# Side-chain replacements in a minibinder against a Knr4/Smi1-like domain

The site on this Knr4/Smi1-like domain-containing protein from Faecalibacterium prausnitzii mixes exposed hydrophobic side chains with acidic and polar groups. A 64-residue minibinder must cover the former without stripping water from the latter and leaving them unpaired. All structures and outcomes here come from computational prediction and have not been tested experimentally.

Target sequence: MQIRRATMNNTWNYKEDLQDPEAFEKIEKQYDIKIPEKLKDFVAEHNGASPSECVFDSEGGEHLFGAVLSFDSGETCKTTIYQAMDTVQNKSVIPFAEDPFGNYICLSMENGKILFWSHETDEMTVAGDELESFLKGLHPIK

Starting binder: MKKKIELKGKNKERILEYEEISEGEYLIQFKTPDGKIVMSILVESEEELESIIKIAQREYININ

Backbone model:
Amino acid sequence: MQIRRATMNNTWNYKEDLQDPEAFEKIEKQYDIKIPEKLKDFVAEHNGASPSECVFDSEGGEHLFGAVLSFDSGETCKTTIYQAMDTVQNKSVIPFAEDPFGNYICLSMENGKILFWSHETDEMTVAGDELESFLKGLHPIK
Amino acid sequence: MKKKIELKGKNKERILEYEEISEGEYLIQFKTPDGKIVMSILVESEEELESIIKIAQREYININ
Repeated sequence: MQIRRATMNNTWNYKEDLQDPEAFEKIEKQYDIKIPEKLKDFVAEHNGASPSECVFDSEGGEHLFGAVLSFDSGETCKTTIYQAMDTVQNKSVIPFAEDPFGNYICLSMENGKILFWSHETDEMTVAGDELESFLKGLHPIK
Repeated sequence: MKKKIELKGKNKERILEYEEISEGEYLIQFKTPDGKIVMSILVESEEELESIIKIAQREYININ
């Protein structure tokens, strides 16, 4: 299932197109990780963007998808993956989005699941079985 | 008239501000304590407003 199909039914606002053609390579080198191609495809089209249908669920309850992190290497007002990686400090996950409270939405490199990381508890709860189904599951406030 | 809910946590603080900007329509803003807007949400019912407040407070519930 392609990332484009998983995002077509939502409206994505305020994206900042990636300017650095080596943006992903720089992250991979700095943190010694391999970013999955599906995540790269998603970020390439939605860097820094916010979805209109922004609610998702985890084992711990309902949460808000605030914005995709910026993966670019240049200056930005958006929260960057570099900030998130330095905060979570867990090489088994890649944070790729934030909520409004300083929590992160992460992709597990161990099993492909989507995890919600709480800055208050430093705990992860499962928010999705994989990236595409997580994105399709975003729903309106209600 | 703007209303505020303080969200105080172990590691981070947020202020949830909301205001009815027209009948049944609310602007919700999440801010840092120094006033930086982190996110804005427009909702079209009191029920949606209450849902956002509930989500926000749950992220900070059980803080000691």

The binder initially lays its strands and helix around target L64, P100 and F101, with a loop reaching target H119 and E120. Each variant is built on, and compared with, the best design so far, called the template.

## 1. N11Q + I52F

With N11Q + I52F, the binder is predicted to underperform the template. Binder loop residue N11 hydrogen-bonds to target H119 and E120, whereas the longer Q11 finds no lasting partner. In the helix, F52 meets target L64 and I141 as isoleucine does. The pose shifts, and binder L7 and R14 leave target F101. Either replacement could be responsible.

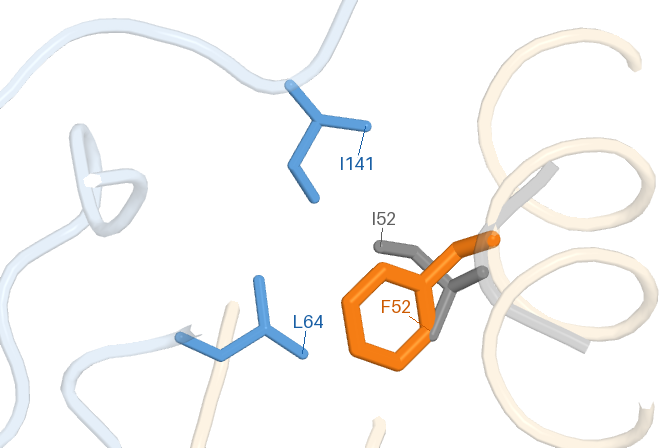
I52F beside target L64 and I141, with the old binder superimposed on the new pose (old side chain gray, new orange, target residues blue). Dashes in these pictures mark polar contacts in a single prediction; the text follows the consensus of the predictions, so the two can differ.

## 2. F30I + S51K

F30I + S51K is a large predicted gain for binding. On the binder's third strand, the smaller I30 gives up target L64 but keeps P100 and F101. In the helix, S51 only grazes the target, while K51 is long enough to hydrogen-bond to the backbone of its terminal K142. Binder E59 also gains a hydrogen bond to target N103. Both replacements enter the template, their shares unresolved.

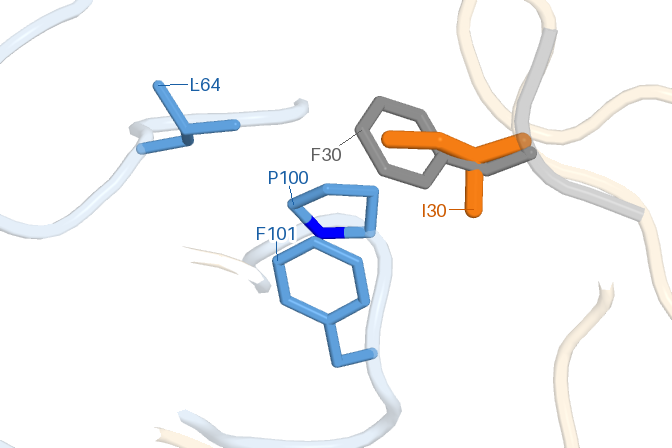
F30I with target L64, P100 and F101.

## 3. I41Y + I55V

The next variant, I41Y + I55V, is modelled as a looser binder than the template. Y41, on the fourth strand, rests against target L64 and I141, which isoleucine scarcely reaches. Helical V55 keeps target E62 and L64 and adds H63. However, binder I52 loses target L64 and binder M39 loses target C54, so the new packing may come at the expense of existing packing.

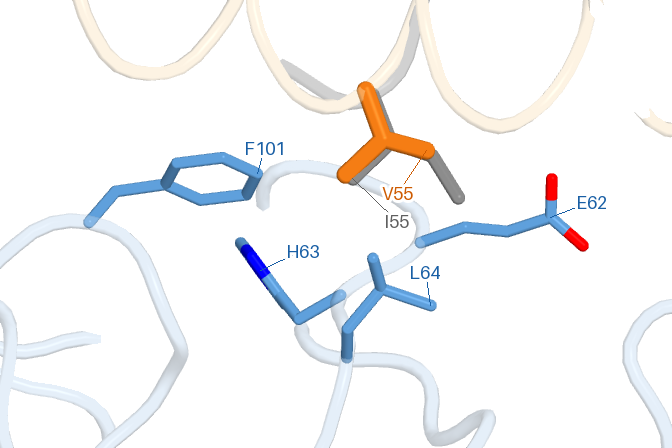
I55V with target E62, H63, L64 and F101.

## 4. K51E

If K51E is applied, predicted binding goes down. The hydrogen bond to the target K142 backbone disappears, and a carboxylate now sits near target E62, suggesting charge repulsion. Binder E59 also loses its bond to target N103. The template keeps K51.

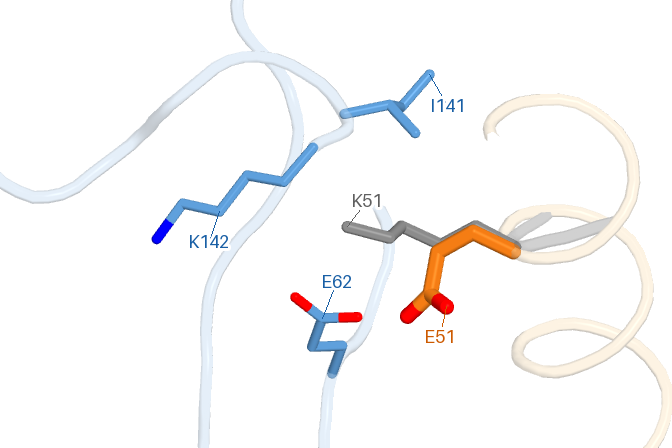
K51E with target E62, I141 and K142.

## 5. K51S + I55W

Computed binding after K51S + I55W is on par with that of the template. Serine cannot hold the target K142 backbone, but the broad indole of binder W55 extends its packing from target E62 and L64 to target V55 and I141. The effects may offset each other, and neither replacement is kept.

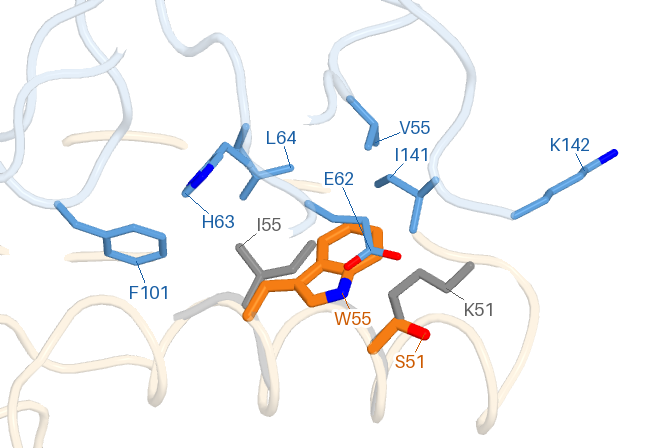
I55W + K51S amid target V55, E62, L64, I141 and K142.

## 6. A56L + Y60F

Given A56L + Y60F, the binder is expected to underperform the template by a wide margin. Helical L56 adds target L64 to alanine's contact with target F101. In the following loop, F60 still touches target F101 but loses tyrosine's hydrogen bond to its backbone and the contact with target H119. Binder I30 also loses target F101. Crowding by leucine is plausible, although this pair does not isolate it.

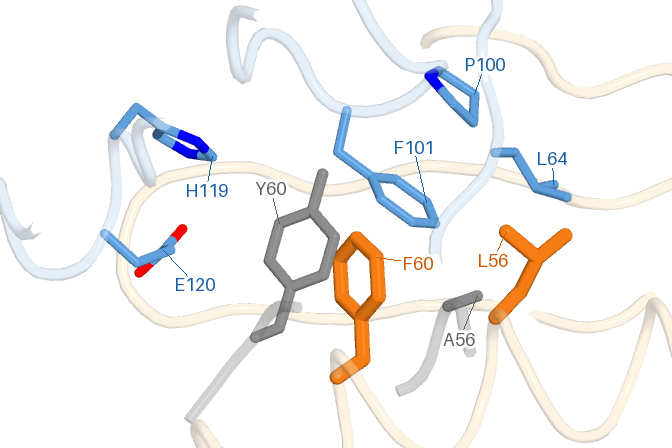
Y60F + A56L with target L64, P100, F101 and H119.

## 7. E59H

E59H is a predicted loss for binding. At the end of the binder helix, E59 hydrogen-bonds to target H63 and N103 while lying against target F101 and F116. Histidine preserves the packing but neither bond. For this exchange, those bonds appear to outweigh relief from the like charge of nearby target D99.

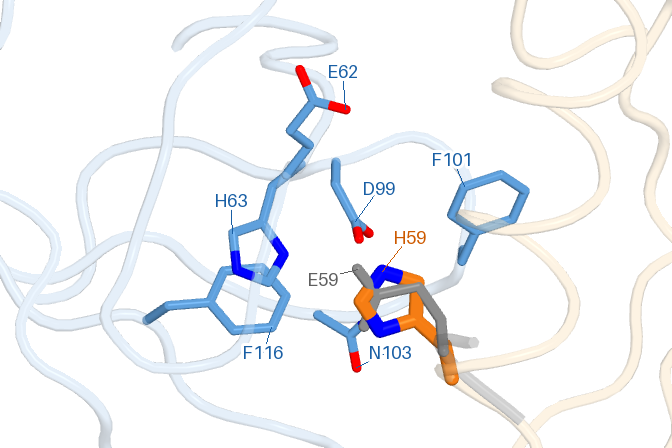
E59H with target H63, D99, F101, N103 and F116.

## 8. E48Q

The E48Q variant is computed to bind about as tightly as the template. Early in the helix, E48 leans on target I141 and K142. The neutral amide keeps I141 and hydrogen-bonds to its backbone but leaves K142, apparently an even trade. The template is unchanged.

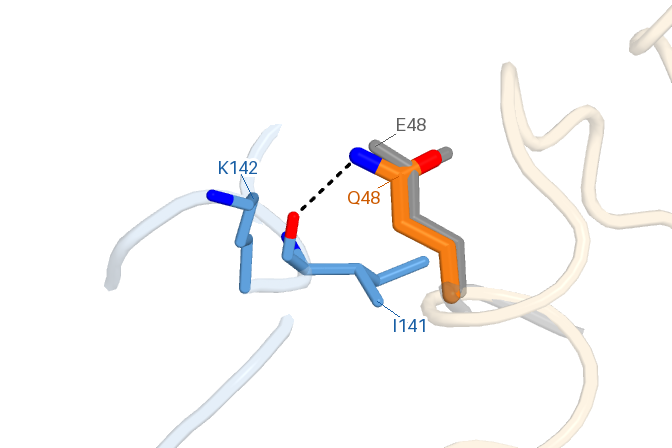
E48Q with target I141 and K142.

## 9. I55V + R58I

When I55V + R58I is applied, modelled binding falls. Binder V55 still meets target E62 and L64, while I58 abandons arginine's faint contact with target G60, G61 and E62. Binder I61 loses a backbone hydrogen bond to target E120. Both variants containing V55 fare worse, hinting that valine is too small, but neither tests it alone.

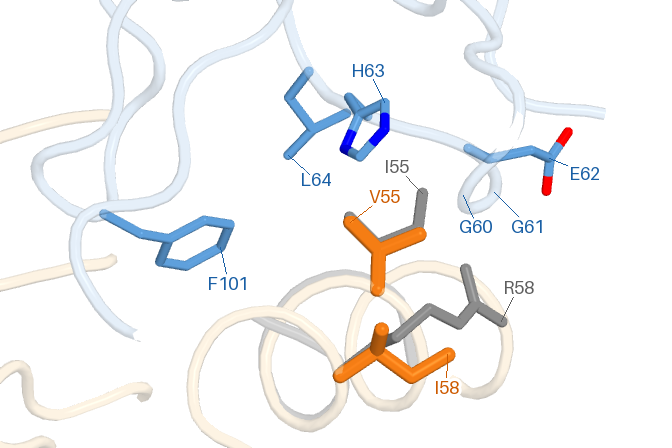
I55V + R58I with target G60, G61, E62 and L64.

## 10. K36E

Predicted binding after K36E matches that of the template. Binder loop residue K36 only brushes target C77, and glutamate makes no persistent contact. Charge seems to matter little at this peripheral position, and lysine stays.

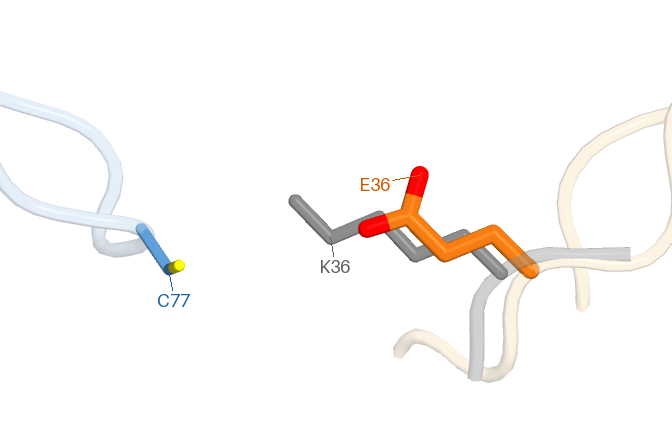
K36E near target C77.

## 11. I30F + E59K

Carrying I30F + E59K, the binder is predicted to fall short of the template. Binder F30 regains target L64. K59 bonds to target H63 and the E62 backbone but not to N103, and forms no salt bridge with target D99. Binder Y60 loses its hydrogen bond to target F101 and its contact with H119. The cost cannot be assigned to either replacement.

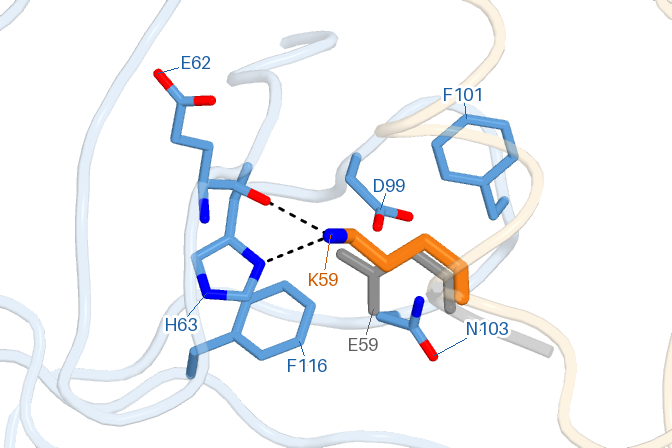
E59K with target E62, H63, D99, F101 and N103.

## 12. V38K

V38K is a computed gain for binding. On the fourth strand, valine touches only target P100. Lysine keeps that contact, while its ammonium group hydrogen-bonds to target T79 and forms a salt bridge with target E98. Pairing these polar groups without sacrificing packing probably explains the gain. K38 joins the template.

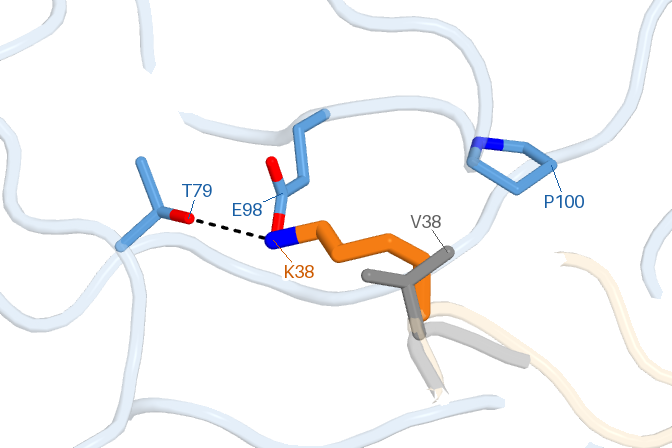
V38K with target T79, E98 and P100.

## 13. K51T + A56G

The K51T + A56G variant is expected to bind as tightly as the template. Binder K51, which in this template also forms a salt bridge with target E62, gives way to a threonine that loses the bridge but still holds target I141 and the K142 backbone. G56 largely withdraws from target F101. A new hydrogen bond from binder R58 to the target E62 backbone may compensate. Neither replacement is retained.

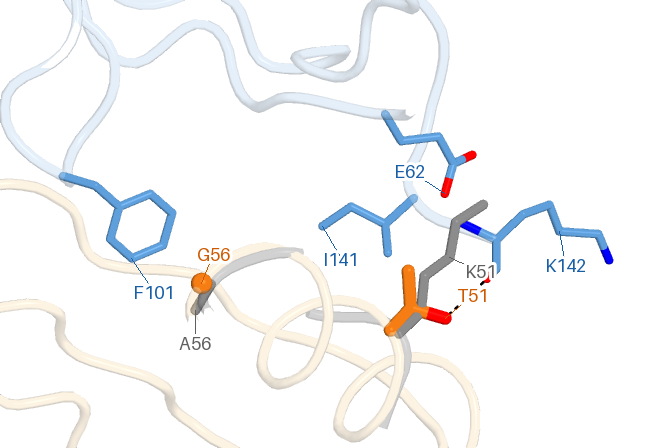
K51T + A56G with target E62, F101, I141 and K142.

## 14. K12V + Y60F

If K12V + Y60F is applied, predicted binding goes up. On the second strand, V12 keeps target H119 but loses lysine's packing and hydrogen bond at target G102. F60 gives up the hydrogen bond to the target F101 backbone while packing against both F101 and H119. The contacts do not explain the gain, though less polar side chains may be cheaper to bury here. Both are carried forward, and the result points toward A56L as the liability in variant 6.

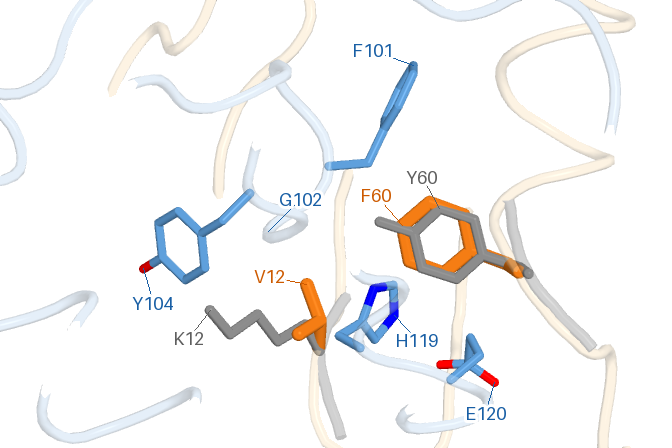
Y60F + K12V with target F101, G102, H119 and E120.

## 15. R58Q

Modelled binding after R58Q is level with that of the template. Both side chains merely skim target G60, G61 and E62 from the helix, so the positive charge seems dispensable. R58 remains.

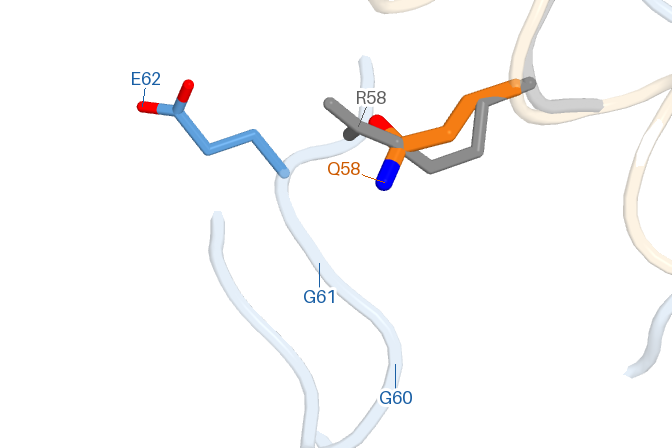
R58Q near target G60, G61 and E62.

## 16. K38E + E59L

With K38E + E59L, the binder is predicted to perform like the template. Binder E38 keeps target P100, but loses T79 and faces target E98 with a like charge. L59 keeps target F101 and F116, shedding both the hydrogen bonds to H63 and N103 and the repulsion from D99. Leucine may suit these aromatic neighbours well enough to offset the charge reversal, and binder R58 gains contacts with target G60 and G61. Neither replacement is adopted.

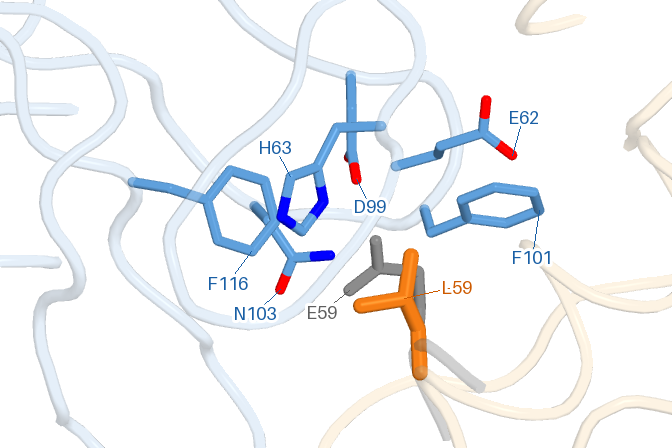
E59L with target H63, D99, F101, N103 and F116.

## 17. I61L

I61L is binding-neutral in the prediction. Binder loop residue I61 rests on target E120, and its isomer leucine hardly reaches it, suggesting that this packing contributes little. I61 is kept.

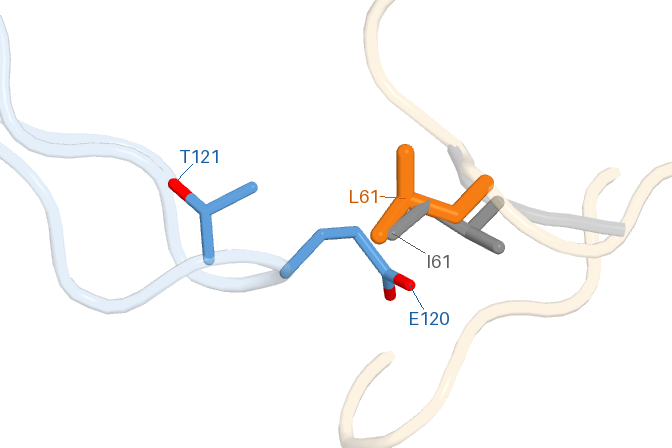
I61L near target E120 and T121.

## What the predictions favor

The best design is variant 14, which carries K12V + F30I + V38K + S51K + Y60F and is predicted to bind far better than the starting binder.

Final binder: MKKKIELKGKNVERILEYEEISEGEYLIQIKTPDGKIKMSILVESEEELEKIIKIAQREFININ

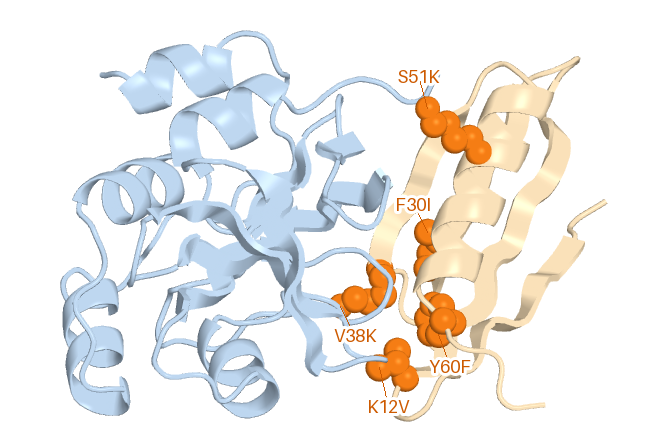
The final complex, with the target pale blue, the binder pale orange and side chains that differ from the start as orange spheres.

The predictions favor close hydrophobic cover of target L64, P100, F101 and I141, supplied by binder L7, I30, M39, I52, I55, A56 and F60. Binder V12 and F60, favored as a pair, extend this cover to target H119. More bulk is not reliably useful: variants containing Y41, F52 or L56 fare worse, although each has a second replacement. Position 56 appears best kept small, while position 55 accepts tryptophan alongside S51 and fares worse in both valine variants.

Around this patch, the models favor lysine at binder position 38, facing target T79 and E98, and at 51, facing target E62 and the K142 backbone, where threonine also appears tolerable. Binder position 59 needs to pack against target F101 and F116, either as a glutamate bonded to target H63 and N103 or possibly as leucine. Positions 36, 48 and 61 tolerate the replacements tried, and 58 accepts glutamine. The clearest choices to avoid, each predicted to weaken binding on its own, are glutamate at 51 and histidine at 59.